# Nanobody mutations at the surface of a Halomonas HEPN domain

The target was a HEPN domain-containing protein from Halomonas, possibly represented here by a single domain. The binder was a 113-residue nanobody.

Target sequence: MKQEDLQKLSEAILDMDSEAAYRSAISRSYYSAFHAIRELTSDAILDKAPQGSHAVLTAKLESQYGKAIAKHFHKMKRARNSADYDLHKTFFRKDATRMFSDRRFLLDQVAVVHKDLKDNKEEG

Starting nanobody: DVQLQASGGGSVQAGGSLRLSCVASQNIVEDYPMGWYRQVPGSQRERVALIGSGYIEYAGSVEGRFTISRDNAKNSIYLQMNNLKPEDSAVYYCRALTYPGYWGQGTQVTVSS

Folding the sequences together gives this model.
């Protein structure tokens, strides 16, 4: 199973168009991003530390990809926590589509930095 | 939109020094990796130096001679180039590693034998 399969599931769940579906779509989309980042940060060219939890992954992102990317990823994690655990908060379809946009933004930012680091790592 | 302004290029004799500066129009220097790149006509741009949150990297050809630094308060990065060689002659560019990416205008460095 690929991380993109989680995003496809998230998009399909969203079509059920209920608050439970919005919360579930947020969660699946976050974990799609989580696994994409985990895979990228485990590249032997870029990383010798073991893969781990959100906190470890956030620290890797900050160290290798910059503070803004790490802050963005942490904000996504907080939104997923709220969707998973805060039953008193109301979620709307737009909260799920915001997570989809946040995932795309994160992956685009990481890809720019990752490509540059990979292309130039042999000299560094 | 982010704009990057590179300056400090010029002509020097081999063994000389130059200091390049790059000022960002927005406060991005602290939050994103920043780099210096160079290009000779007919070649691809190559990374010379990169500064991130927890690291600095140099191309092997400039190691020990060039120093990248940043001043977060001035939204600027710098490249101190010492012991310049004719092969260092190129247009030097600064870059913020963001998506979409932003390049500075280049500054010409010419090193005479």

The site was mostly helical, spanning target residues Glu62 to Ala68 and an exposed stretch from Asp108 to Glu122. Numbering is sequential along each chain rather than following an antibody scheme. All structures and binding effects were computed, so they are plausible estimates and not measurements. Each round mutated the best nanobody so far, called the reference, and was compared with it.

## Round 1: Y55R, Y58R and R95L

In CDR2, Tyr55 lay against target Ser63, Gln64 and Leu117, hydrogen-bonding to the Gln64 backbone, while Tyr58 had no consistent contact. Arg95 in CDR3 formed a salt bridge with target Asp116. Predicted affinity decreased, and the variant could not be placed reliably. Losing the salt bridge may have contributed, although no mutation was isolated.

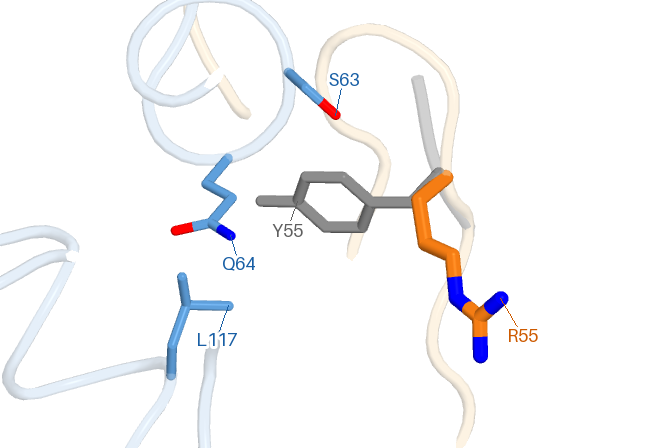
Y55R overlaid on the earlier pose near Ser63, Gln64 and Leu117, with the old side chain gray, the new one orange and target residues blue. In every panel, a dashed line is a polar contact in that particular model; a bond that most other predictions lack is treated as absent in the text.

## Round 2: S53N and L97V

Ser53 in CDR2 grazed target Glu62, Ser63 and Lys67, and Leu97 in CDR3 rested on target Val113 and Asp116. The calculation disfavored the pair and gave no dependable pose. The shorter valine may have filled the space less well, but asparagine could equally have been responsible.

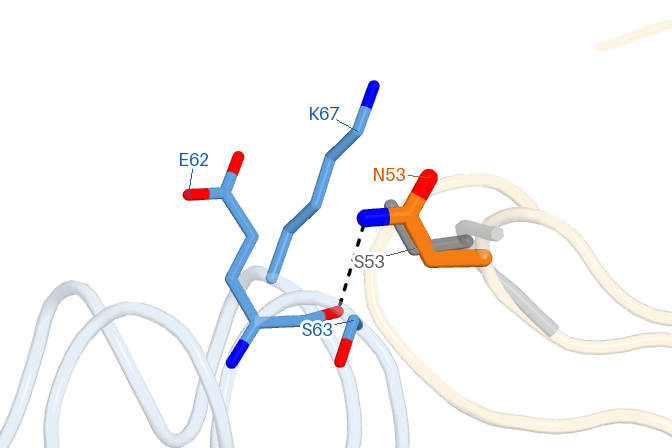
S53N beside target Glu62, Ser63 and Lys67.

## Round 3: Y99L

Tyr99 in CDR3 covered target Asp108, Gln109 and Val112, and its backbone hydrogen-bonded to Gln109. The predicted effect was negative, and the binding orientation became uncertain. The starting design may have depended on the ring's broad surface.

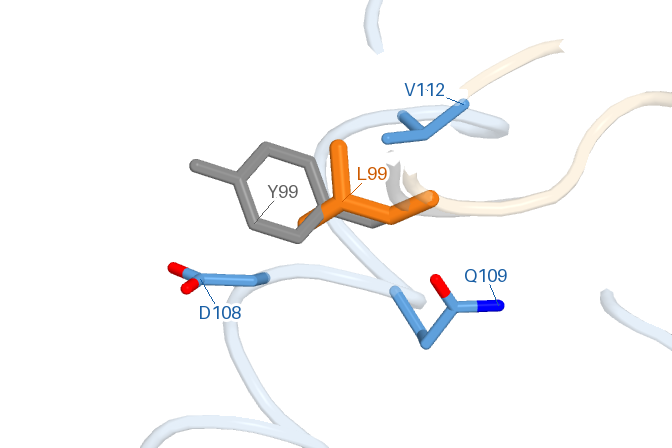
Y99L near target Asp108, Gln109 and Val112.

## Round 4: Y32F and G52A

Tyr32 in CDR1 contacted target Ala68, whereas Gly52 in CDR2 had no regular partner. Predicted affinity increased greatly, and this variant became the reference. Phe32 retained the Ala68 contact and Ala52 reached target Gln64, although Tyr55 lost its Ser63 packing and its hydrogen bond to Gln64. Removing a hydroxyl beside a nonpolar residue could have helped, as could adding a methyl group that packed and stiffened the loop.

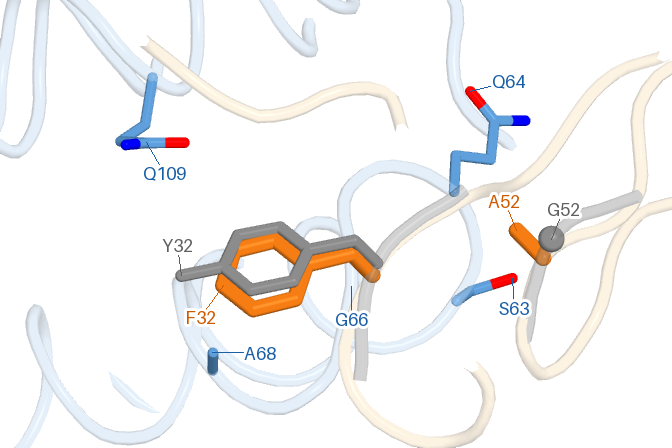
Y32F and G52A with target Ser63, Gln64, Gly66, Ala68 and Gln109.

## Round 5: S53D and G101N

Ser53 now shared a backbone hydrogen bond with target Ser63, while Gly101 in CDR3 made no lasting contact. The pair was strongly disfavored by the calculation. Asp53 formed a salt bridge with target Lys67 but sat near the like-charged Glu62, and Asn101 only brushed target Val112. Binder Glu30 lost its own bridge to Lys67, binder Arg70 approached that lysine, and Ala52 left Gln64. The new bridge therefore seemed to replace an existing one while adding repulsion.

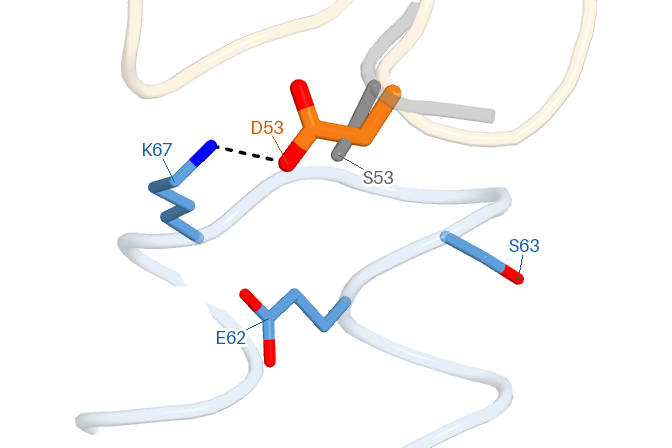
S53D among target Glu62, Ser63 and Lys67.

## Round 6: Y99L

This mutation was repeated on the new reference, where Tyr99 still touched target Asp108, Gln109 and Val112. Predicted affinity was essentially unchanged, and the reference was kept. Leu99 contacted Asp108 and Val112 and preserved the backbone bond to Gln109, while binder Gly54 gained a hydrogen bond to target Ser63. The improved interface may have depended less on the ring than the starting one did.

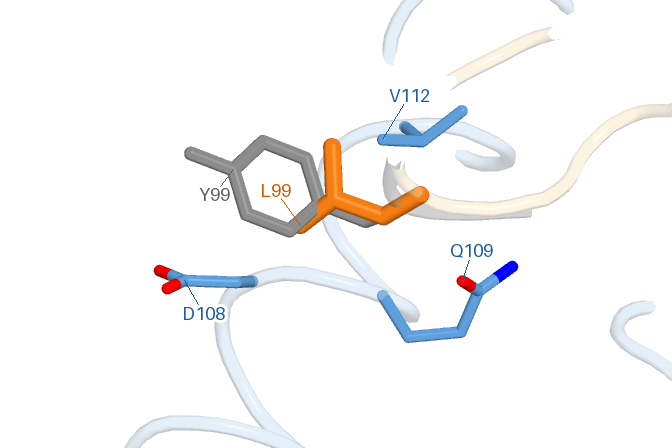
Y99L against target Asp108, Gln109 and Val112.

## Round 7: A59I

Ala59 in CDR2 had no persistent contact with the target. Replacing it with isoleucine had a negative predicted effect. Ile59 only skimmed target Asn120, and binder Ser53 gained contact with target Glu62. These small changes did not explain the result.

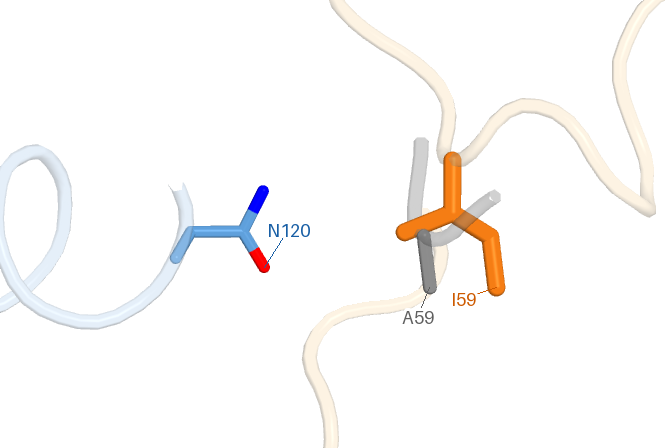
A59I near target Asn120.

## Round 8: P33A and A59I

Pro33 in CDR1 sat against target Tyr65 and Val113, while Ala59 remained out of contact. Predicted affinity decreased sharply, with no reliable pose. The loss exceeded that from A59I alone, implicating P33A. Proline probably supplied both nonpolar packing and a rigid backbone.

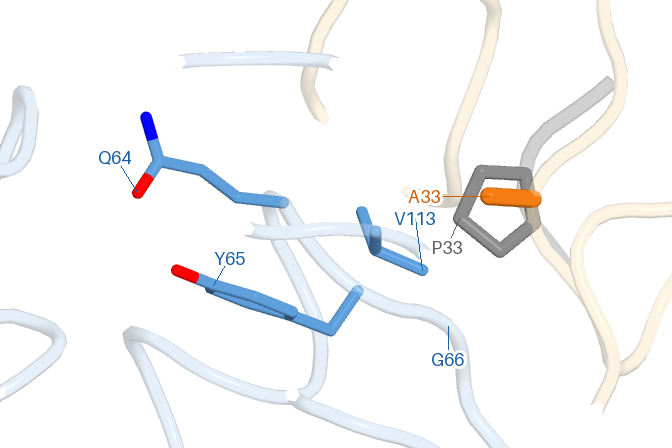
P33A with target Gln64, Tyr65, Gly66 and Val113.

## Round 9: Y55L

Tyr55 contacted target Gln64 and Leu117. The calculation favored leucine, and the variant became the reference. Leu55 kept only the Gln64 contact, so added packing did not account for the gain. The bulky ring, whose hydrogen bond had disappeared in round 4, may have fitted awkwardly.

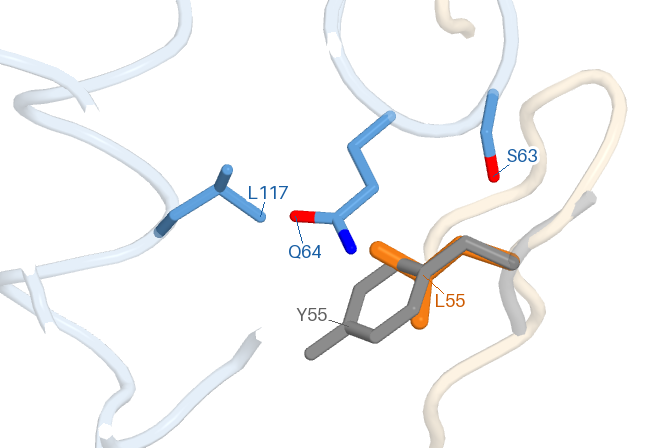
Y55L near target Ser63, Gln64 and Leu117.

## Round 10: F32L, Y58R and Y99W

Phe32 rested on target Ala68, Tyr58 had no stable partner, and Tyr99 lay over target Asp108, Gln109 and Val112. The predicted effect was strongly negative, and the complex was poorly defined. Lost aromatic packing, added charge or tryptophan's bulk could each have contributed.

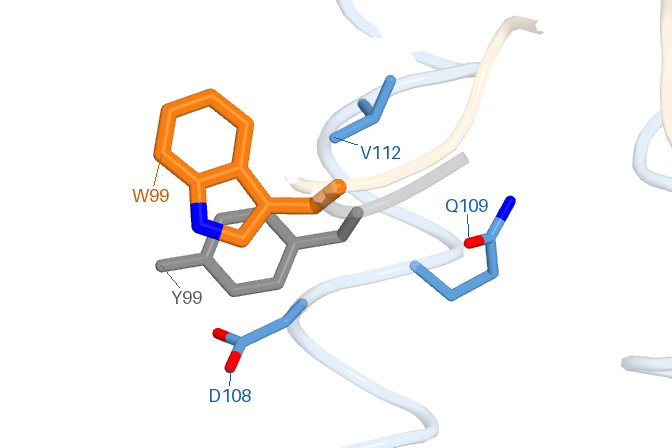
Y99W overlaid on the earlier pose near target Asp108, Gln109 and Val112.

## Round 11: D31Q, A59I and T98V

Asp31 in CDR1 formed backbone hydrogen bonds with target Lys67 and Ala68 and also packed against Ala68. Ala59 was out of contact, and Thr98 in CDR3 lightly touched target Gln109 and Val112. Predicted affinity increased, and all three mutations entered the reference.

Gln31 kept the backbone bonds, Val98 remained peripheral, and Ile59 grazed target Glu122. Binder Tyr37 gained packing on target Asp116, while Leu97 lost Val113 and Tyr99 lost Val112. Because A59I alone had been disfavored earlier, the benefit more likely came from the other mutations or the combination. Removing a negative charge near an acid-rich site was one possible cause.

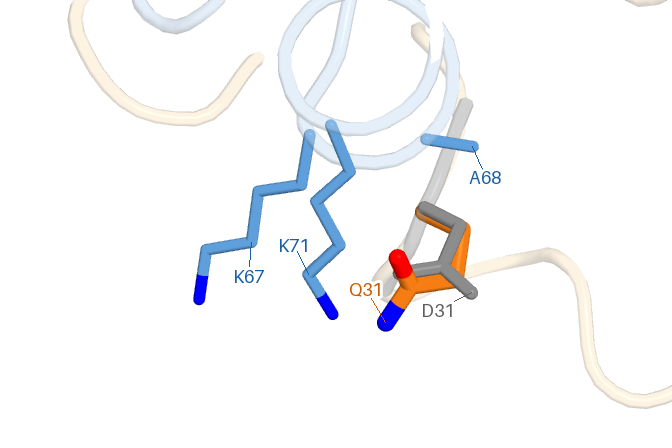
D31Q beside target Lys67, Ala68 and Lys71.

## Round 12: P33A, S53D and L55S

Pro33 contacted target Tyr65, Gly66 and Val113, Ser53 skimmed target Glu62, Ser63 and Lys67, and Leu55 met target Gln64. The calculation strongly disfavored the variant and left its placement unresolved. Both P33A and S53D had appeared in earlier large losses, making either a plausible cause.

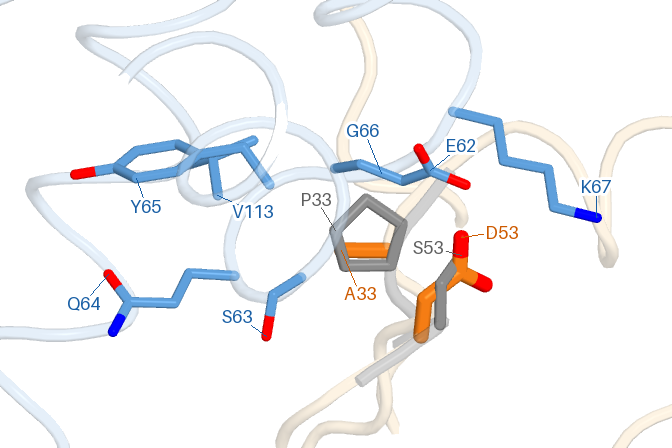
S53D and P33A with target Glu62 through Lys67 and Val113.

## Round 13: L50I and E57I

Leu50 and Glu57 in CDR2 each made marginal contact with target Leu117. The predicted effect was neutral, so neither mutation was retained. Both isoleucines packed against Leu117, with Ile50 also reaching target Asp116 and Ile57 reaching target Ile45. Binder Arg47 exchanged its Asp116 salt bridge for hydrogen bonds to the target backbone, which may have offset the extra nonpolar contact.

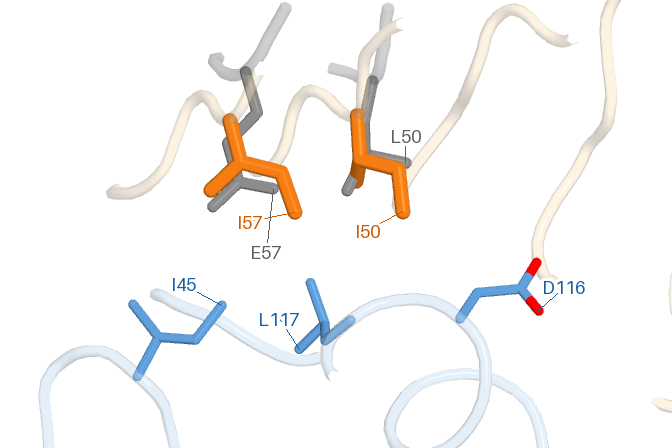
L50I and E57I near target Ile45, Asp116 and Leu117.

## Round 14: Q31D, S53D and L55S

Gln31 was backbone-bonded to target Lys67 and Ala68, Ser53 lightly touched target Glu62, Ser63 and Lys67, and Leu55 lay on target Gln64. Predicted affinity decreased. Asp31 preserved the backbone bonds, whereas Ser55 only brushed Ser63 and Gln64. Asp53 again paired with Lys67 while lying close to Glu62, consistent with repulsion outweighing the salt bridge.

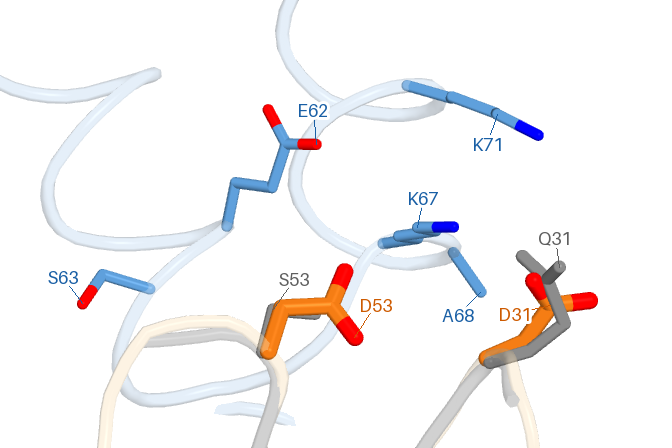
Q31D and S53D with target Glu62, Ser63, Lys67, Ala68 and Lys71.

## Round 15: L50P, R95Q and Y99W

Leu50 grazed target Leu117, Arg95 paired with target Asp116, and Tyr99 contacted target Asp108 and Gln109. The predicted effect was large and negative, and no trustworthy pose emerged. Proline may have distorted a strand, glutamine could not form a salt bridge, and tryptophan added bulk, but these effects were inseparable.

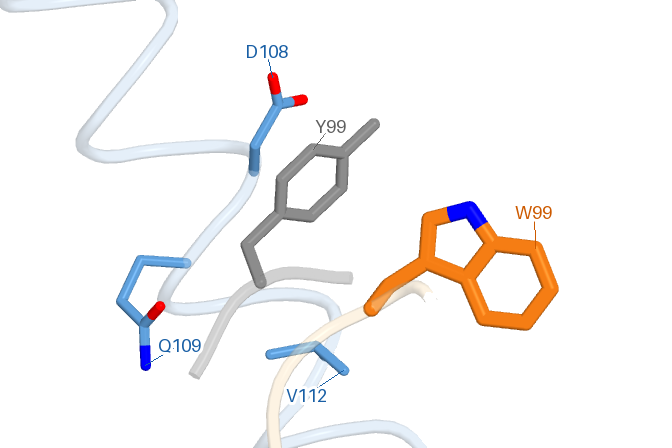
Y99W overlaid on the earlier pose beside target Asp108, Gln109 and Val112.

## Round 16: P33A and Y99L

Pro33 lay against target Tyr65, Gly66 and Val113, and Tyr99 against target Asp108, with a backbone bond to Gln109. The pair was heavily disfavored by the calculation. Leu99 kept those contacts and added Val112, but Ala33 scarcely reached proline's three partners. Despite some new CDR2 contacts, Arg95 lost its Asp116 bridge, and both Phe32 and Leu97 lost interactions with Gln109. Since Y99L had been neutral in round 6, P33A was the likelier cause.

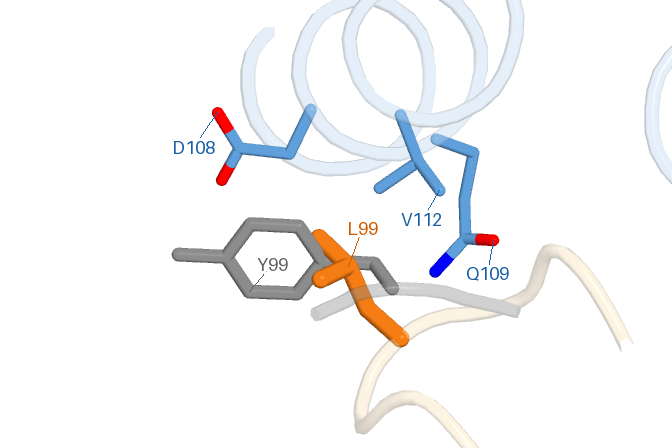
Y99L with target Asp108, Gln109 and Val112.

## Round 17: P33H, S53H and E57T

Pro33 occupied the patch formed by target Tyr65, Gly66 and Val113. Ser53 bordered target Glu62, Ser63 and Lys67, and Glu57 bordered target Leu117. Predicted affinity decreased markedly, and the pose was uncertain. Histidine may have been too large or polar to replace proline, though it was not tested alone.

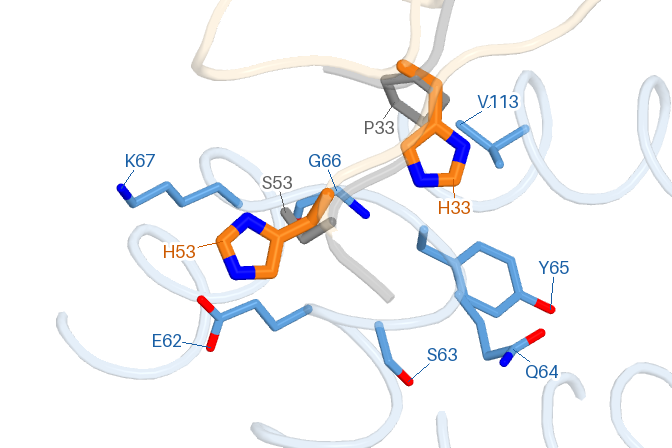
P33H and S53H with target Glu62 through Lys67 and Val113.

## Round 18: L55S

Leu55 packed against target Gln64. Serine left predicted affinity about the same, and the reference stood. Ser55 made only faint contact with Ser63 and Gln64, while binder Ser53 gained a hydrogen bond to the target Glu62 backbone and Leu97 regained Val113. This tolerance suggested that Y55L had helped by removing the ring, and that the losses in rounds 12 and 14 arose mainly from the other mutations.

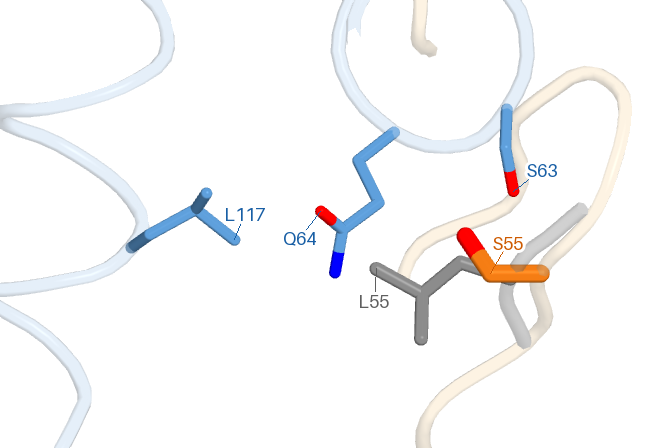
L55S near target Ser63, Gln64 and Leu117.

## Final design and target preferences

The best design came from round 11 and carried D31Q, Y32F, G52A, Y55L, A59I and T98V. Its interface was confidently modelled, and its predicted affinity was far higher than that of the starting nanobody.

Final nanobody: DVQLQASGGGSVQAGGSLRLSCVASQNIVEQFPMGWYRQVPGSQRERVALIASGLIEYIGSVEGRFTISRDNAKNSIYLQMNNLKPEDSAVYYCRALVYPGYWGQGTQVTVSS

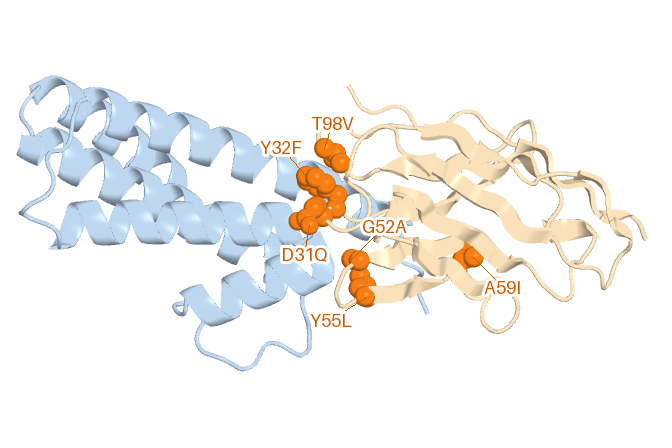
The final complex, with the target pale blue, the binder pale orange and side chains differing from the start as orange spheres.

The predictions favored a binder that held both parts of the site. On one side, Glu30 paired with target Lys67, and the backbone of residue 31 bonded to Lys67 and Ala68. The favored arrangement also placed phenylalanine at 32 against target Ala68 and Gln109, and alanine at 52 against Gln64. Pro33 spanned target Tyr65, Gly66 and Val113, and every variant replacing it was strongly disfavored, although always with other mutations.

On the other side, target Asp116 was met by positively charged Arg47 and Arg95, a hydrogen bond from Tyr37 and packing from Leu97. The backbones of Leu97 and Tyr99 bonded to target Gln109. Position 99 tolerated leucine only after the interface had improved, while position 55 preferred leucine to tyrosine and accepted serine equally well.

Extra nonpolar contact around target Leu117 brought no net predicted gain. On the evidence of combined mutations, the predictions favored keeping Pro33 and Arg95 and avoiding tryptophan at 99, arginine at 58 and aspartate at 53, beside target Glu62.